# Fitting a nanobody to a PqqD family protein

The surface that this nanobody covered combined a stretch of β-strand with the helices beside it, offering both exposed backbone and a patch of nonpolar side chains. It belonged to a PqqD family protein from Roseobacteraceae. Every structure and outcome described here came from computation, and no binding was measured in the laboratory.

Target sequence: MARLLRQNEWLDVRQLEGQIFLIDEEGGRIHHLNETASALWRLLDTPATRKEVVAEFRFLFPEEDPVRLKSAIKGLLRDLVETGILKKSERQPPD

Starting nanobody: QVQLQESGGGLVQPGGSLRLSCAASGTTISDNSMGWYRQAPGKERELVASITSGGLISYAESVEGRFTISRDNVKNTLYLQMNSLKPEDTAMYYCRDKSSNSWGQGTQVTVSS

Residues are numbered sequentially along each chain, without an antibody numbering scheme. In the starting model, the binder's second complementarity-determining region (CDR2) made most of the contacts. Its Ile57 and Tyr59 formed backbone hydrogen bonds with target His32 and Ile30, and framework Glu61 continued the pairing with target Gly28. Each step made one replacement in the parent sequence, meaning the best design up to that point, and was judged against it.

## Step 1: Ser58 to Asp

Binder Ser58, in CDR2, lay along the target strand and hydrogen-bonded to target His31. Replacing it with aspartate probably meant a large loss in predicted affinity.

The variant gave no reliable model of the complex, so its contacts could not be read. Aspartate can accept hydrogen bonds but normally cannot donate one as serine does, and its charge may have been costly to bury. The parent sequence was kept.

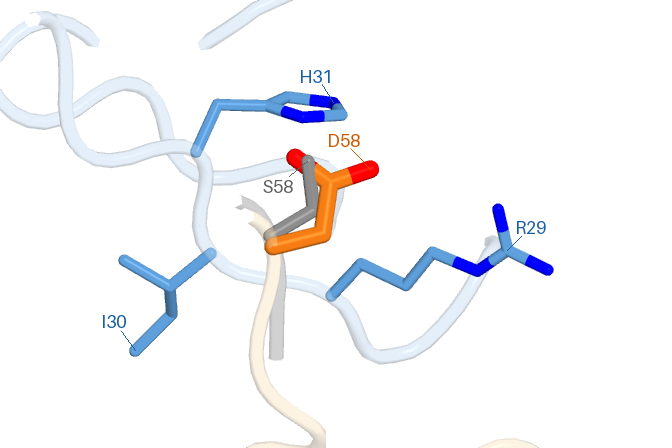
Ser58 to Asp is shown beside target Arg29, Ile30 and His31, with the old side chain in gray, the new one in orange and target residues in blue. Here and below, any dashes link polar atoms that lie close in one sampled model; the text goes by what most predictions agree on, which may be fewer bonds.

## Step 2: Ser58 to Leu

The same serine, with its hydrogen bond to target His31, was next changed to leucine. With this replacement, the binder was predicted to grip the target far less well.

Leu58 rested against target Arg29 and His31, but it had no polar group with which to keep the hydrogen bond. The added nonpolar contact apparently could not make up for the missing hydroxyl, and serine stayed.

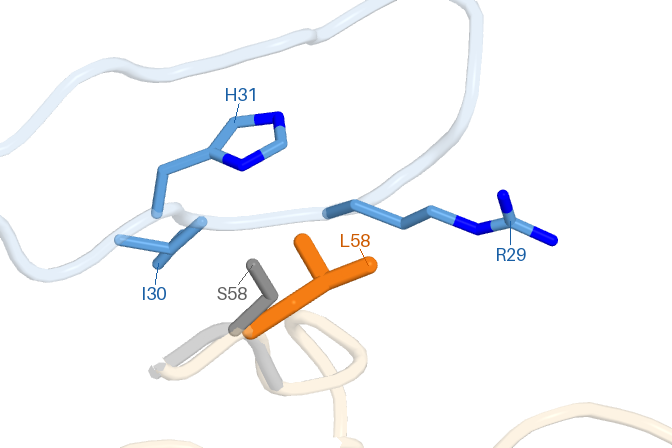
Ser58 to Leu is shown with target Arg29, Ile30 and His31.

## Step 3: Gly54 to Ser

Binder Gly54, in CDR2, had no side chain to offer and made a backbone hydrogen bond to target Asn34. In the serine variant, the modelled interaction with the target was favoured.

The bond to Asn34 was not seen in this model. Instead, Ser54 touched target Leu76 and hydrogen-bonded to target Asp79 through both its backbone and its side chain. A carboxylate is a good partner for such donors, which probably anchored the loop against the helix. Ser54 entered the parent sequence.

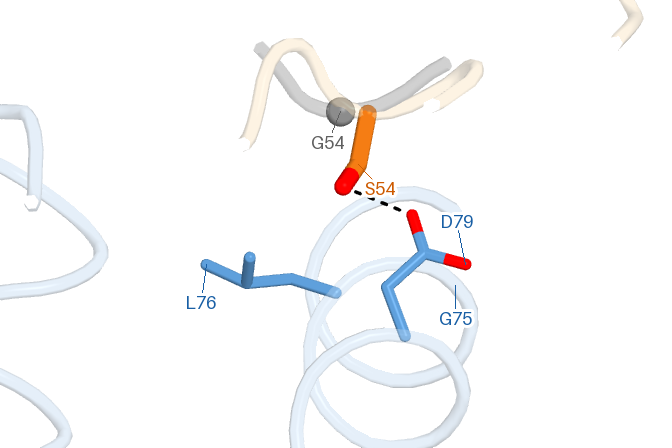
Gly54 to Ser is shown with target Gly75, Leu76 and Asp79.

## Step 4: Tyr59 to Arg

Binder Tyr59, in CDR2, paired its backbone with target Ile30 and lay against target His32. Its replacement by arginine was instructive because it impaired predicted binding.

Arg59 kept the backbone bond but lost the contact with His32, and the hydrogen bond from binder Glu64 to that histidine also disappeared. The flat aromatic ring may have steadied this corner of the interface in a way that a flexible, charged chain could not. Tyrosine was retained.

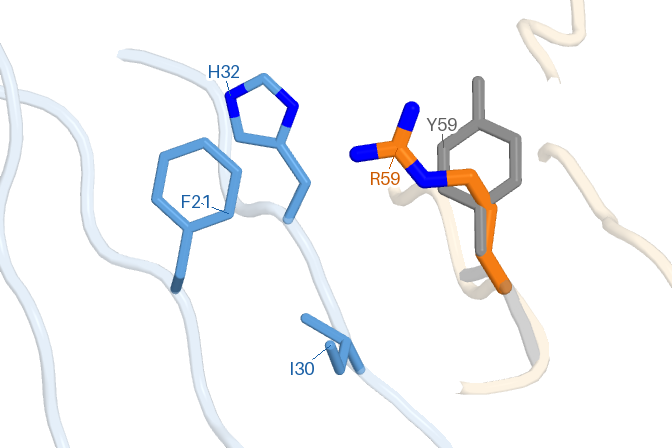
Tyr59 to Arg is shown with target Phe21, Ile30 and His32.

## Step 5: Leu56 to Tyr

In the parent sequence, binder Leu56 of CDR2 nestled against target Asp79, Leu80, Thr83 and Ile85. Put simply, changing it to tyrosine was expected to make the binder stick much less tightly.

No dependable binding arrangement emerged. The site was largely nonpolar, and a long, rigid ring ending in a hydroxyl was plausibly the wrong size and shape for it. The replacement was discarded.

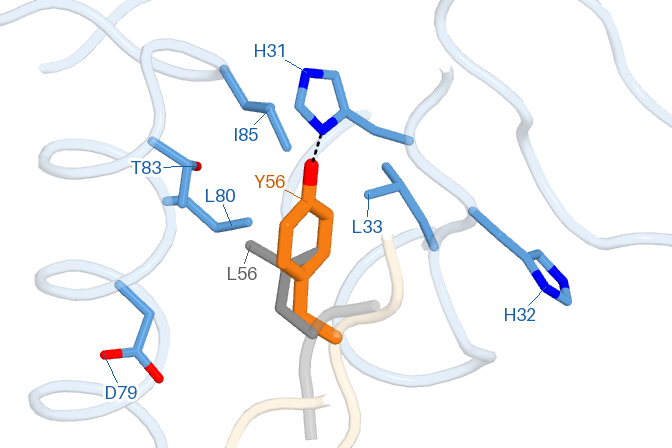
Leu56 to Tyr is shown with target His31, His32, Leu33, Asp79, Leu80, Thr83 and Ile85.

## Step 6: Ile57 to Ser

Binder Ile57, in CDR2, met the target through a backbone hydrogen bond with His32. With serine in its place, the likely result was a loss in predicted affinity.

The backbone bond survived, but neighbouring binder Leu56 lost touch with target Asp79. Isoleucine branches at its β-carbon and favours an extended backbone, so it may have helped to hold this segment in shape. It remained in the parent sequence.

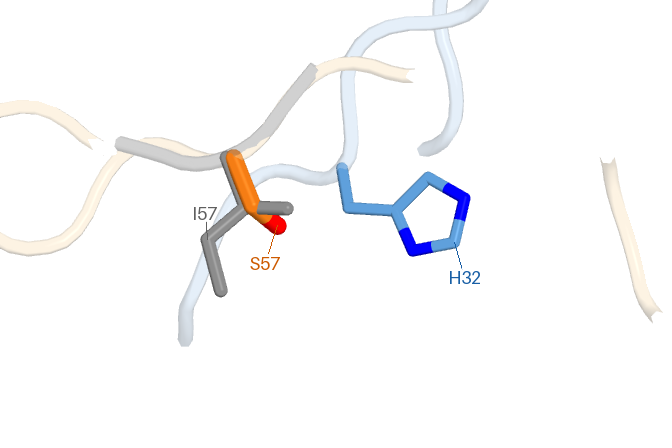
Ile57 to Ser is shown with target His32.

## Step 7: Ser53 to Arg

Binder Ser53, in CDR2, only grazed target Arg78 and Asp79. With arginine here, the binder gripped the target about as well as before in the prediction.

Arg53 brought its positive charge close to that of Arg78. At the rim of the interface, water may have screened the repulsion enough to make it tolerable. The replacement was not carried forward.

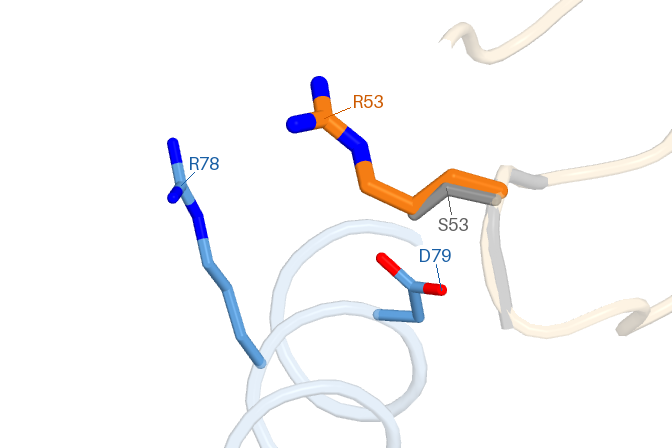
Ser53 to Arg is shown with target Arg78 and Asp79.

## Step 8: Ser58 to Thr

Binder Ser58, still hydrogen-bonded to target His31, was replaced by threonine. The computed interaction with the target became more favourable.

Thr58 preserved the hydrogen bond and also packed against target Arg29 and His31. Leucine had supplied similar packing without a hydroxyl, while aspartate had been polar but charged. Together, these variants suggested that the site needed a small, neutral hydroxyl side chain and had room for an extra methyl group. Thr58 joined Ser54 in the parent sequence.

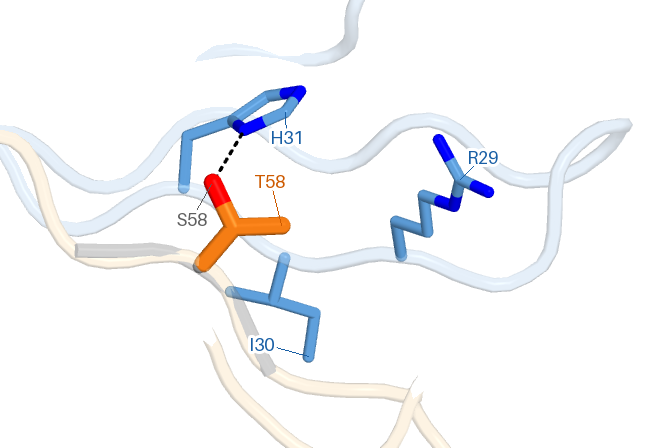
Ser58 to Thr is shown with target Arg29, Ile30 and His31.

## Step 9: Leu56 to Lys

Binder Leu56, seated against target Asp79, Leu80, Thr83 and Ile85, was changed to lysine. This replacement was notable for severely weakening predicted binding.

The complex could not be modelled with confidence. Although Asp79 offered an opposite charge nearby, drawing an ammonium group out of water into mostly nonpolar surroundings probably cost more than any pairing could repay. Leucine stayed.

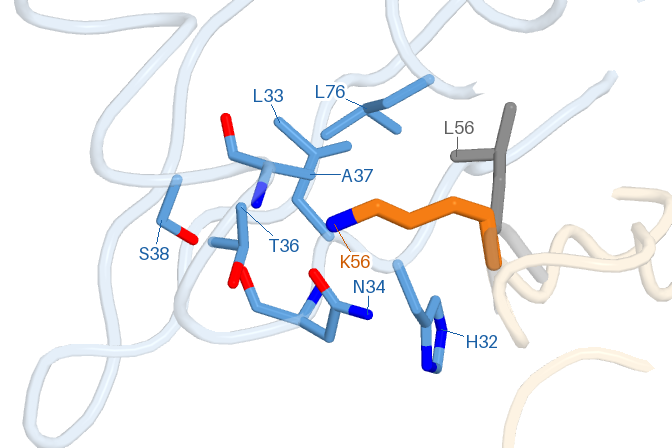
Leu56 to Lys is shown with the variant laid onto the earlier design's pose, near target His32, Leu33, Asn34, Thr36, Ala37, Ser38 and Leu76.

## Step 10: Leu56 to Ile

The same leucine, touching target Asp79, Leu80, Thr83 and Ile85, was next exchanged for its isomer, isoleucine. In short, the change made the binder stick more tightly in the model.

Ile56 kept the contact with Leu80 and traded the others for target Leu33 and Leu76. Its partners were now all leucines, drawn from both strand and helix. Moving the branch point probably gave a closer hydrophobic fit without adding bulk. Ile56 was adopted into the parent sequence.

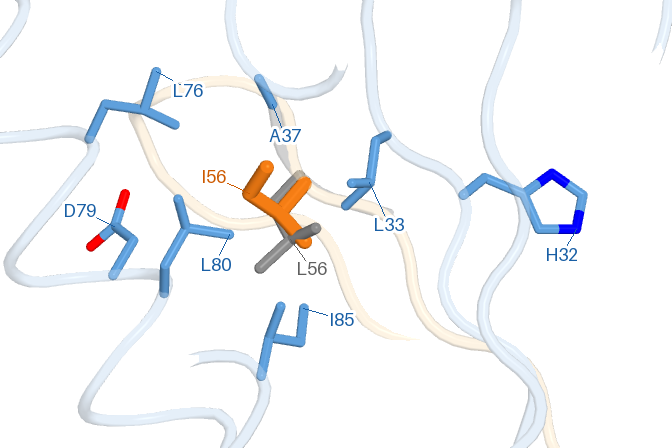
Leu56 to Ile is shown with target His32, Leu33, Ala37, Leu76, Asp79, Leu80 and Ile85.

## Step 11: Gly55 to Asp

Binder Gly55, in CDR2, made only glancing contact with target His32 and Asn34. Replacing it with aspartate probably made no real difference to predicted affinity.

Asp55 remained just as marginal, while binder Ile56 gained contact with target Asp79 and lost it with Leu33. The new carboxylate seemed to find neither a partner nor an obstacle. Glycine was kept.

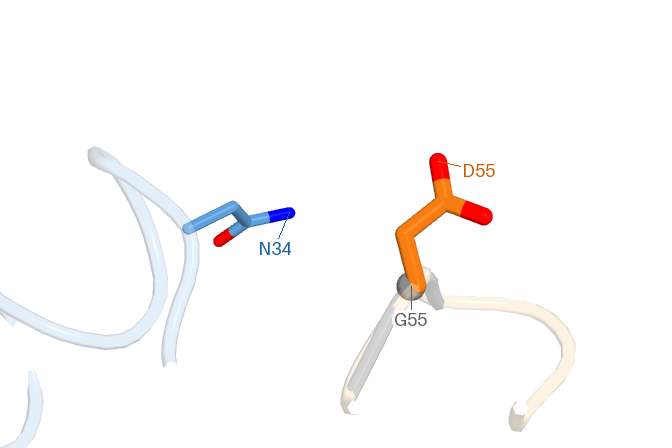
Gly55 to Asp is shown with target Asn34.

## Step 12: Ser33 to Thr

Binder Ser33, in CDR1, had no lasting contact with the target. With threonine there, the binder's modelled grip was about the same.

Thr33 also stayed clear of the target, so its added methyl group presumably had nothing there to pack against. The parent sequence was unchanged.

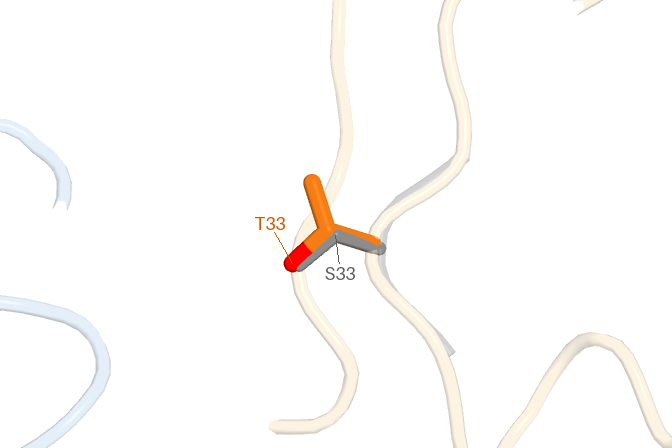
Ser33 to Thr is shown, with no target residue near enough to be drawn.

## Step 13: Asn101 to Asp

Binder Asn101, in CDR3, likewise lay outside the interface. In the aspartate variant, the predicted interaction was essentially unaffected.

Asp101 made no consistent contact either, and its charge was probably too distant to matter. Asparagine was retained.

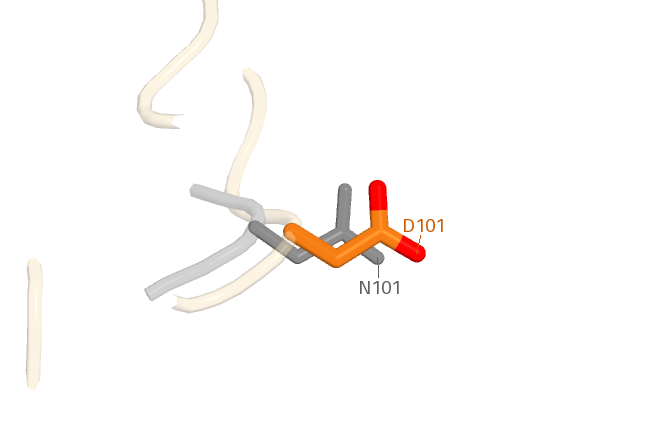
Asn101 to Asp is shown, with no target residue within drawing range.

## Step 14: Ile56 to His

Binder Ile56 sat among target Leu33, Leu76 and Leu80. Its replacement by histidine was informative because it greatly impaired computed binding.

As with tyrosine and lysine, no trustworthy complex was obtained. A flat, polar ring probably matched the leucine patch poorly, consistent with a site that accepted only compact aliphatic side chains. Isoleucine stayed.

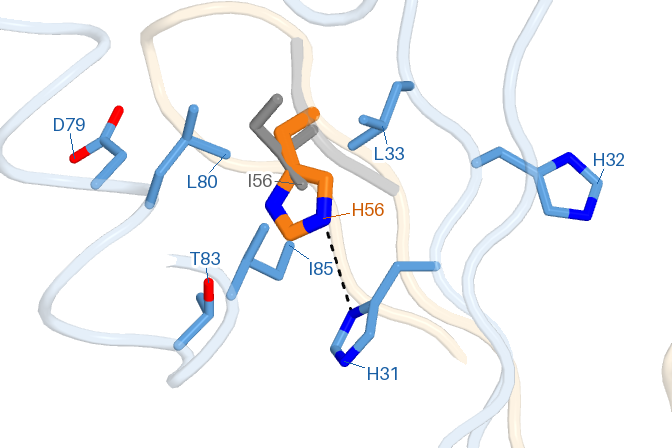
Ile56 to His is shown with target His31, His32, Leu33, Asp79, Leu80, Thr83 and Ile85.

## Step 15: Thr52 to Tyr

Binder Thr52, in CDR2, lay against target Asp79 and hydrogen-bonded to it. Put simply, the tyrosine variant was predicted to stick about as tightly as the parent sequence.

Tyr52 gave up the hydrogen bond but spread across target Asp79 and Thr83, and binder Ser54 and Ile56 both gained packing against Asp79. The broader contact may have offset the lost bond. With no clear gain, threonine was kept.

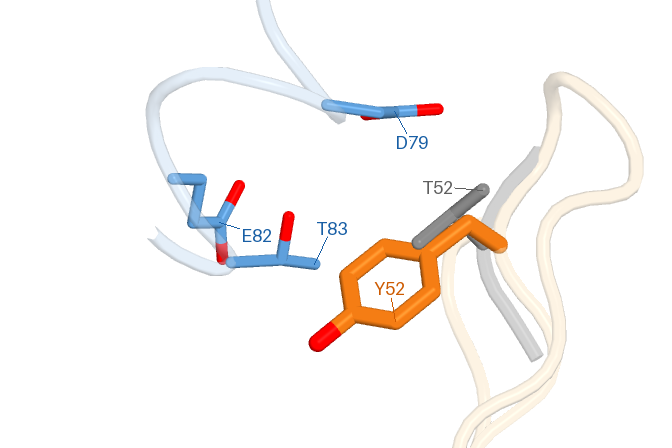
Thr52 to Tyr is shown with target Asp79, Glu82 and Thr83.

## Step 16: Thr52 to Ile

Binder Thr52, with its packing and hydrogen bond to target Asp79, was then changed to isoleucine. The likely result was a large drop in predicted affinity.

Ile52 still touched Asp79 but could not hydrogen-bond to it. Binder Ser54 also lost its backbone bond to Asp79, while Ile56 picked up contact with target Ala37. Tyrosine had shed the hydrogen bond at position 52 without penalty, so that loss alone was an insufficient explanation. Isoleucine may have displaced the loop while offering none of the ring's compensating contact. Threonine remained.

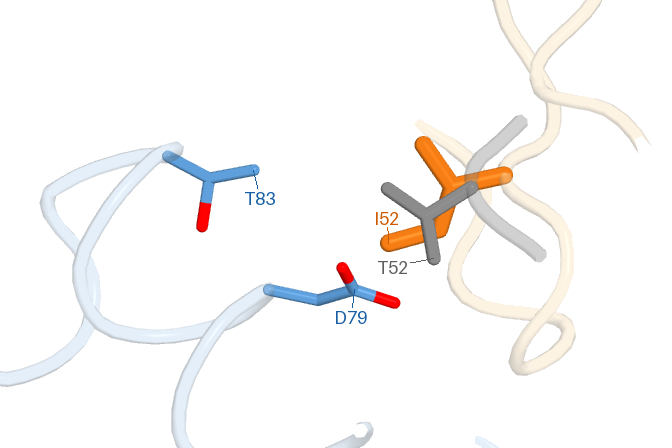
Thr52 to Ile is shown with target Asp79 and Thr83.

## The resulting design

The best design carried Gly54 to Ser, Leu56 to Ile and Ser58 to Thr. It was predicted to bind far better than the starting nanobody, and its interface was modelled with confidence. In this model, binder Ser54 made a backbone hydrogen bond to target Asn34 as well as its bonds to Asp79.

Final sequence: QVQLQESGGGLVQPGGSLRLSCAASGTTISDNSMGWYRQAPGKERELVASITSSGIITYAESVEGRFTISRDNVKNTLYLQMNSLKPEDTAMYYCRDKSSNSWGQGTQVTVSS

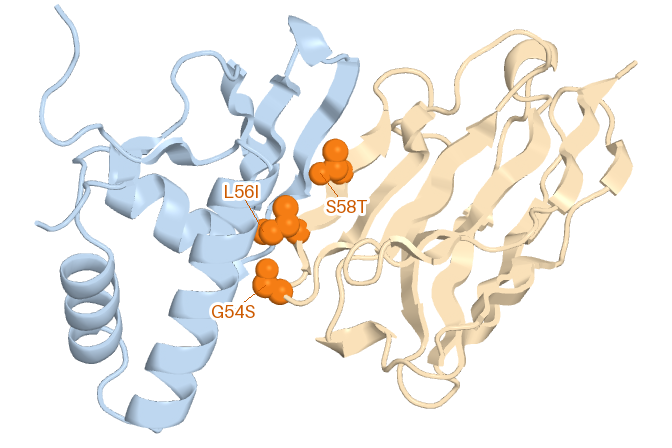
The whole final complex is shown with the target in pale blue, the binder in pale orange and the side chains that differ from the start as orange spheres.

## What the target wanted from a binder

The predictions favoured a CDR2 that paired with the target strand and fitted closely against the helix. Along the strand, they preferred binder Ile57 to serine, a small hydroxyl side chain at 58 for target His31, best supplied by threonine, and the ring of Tyr59 against target His32. Framework Leu47, Glu61 and Glu64 added contacts but were not varied.

Toward the helix, the models favoured a compact aliphatic residue at binder position 56, with isoleucine fitting best among target Leu33, Leu76 and Leu80. They also favoured Ser54 as a hydrogen-bond donor to target Asp79, supported by threonine at 52, where tyrosine served about equally well.

The choices to avoid, by these predictions, were rings or a charged chain at binder position 56, aspartate or leucine at 58, arginine at 59 and isoleucine at 52. The replacements tried at binder positions 33, 53, 55 and 101, all at or beyond the edge of the interface, made little computed difference.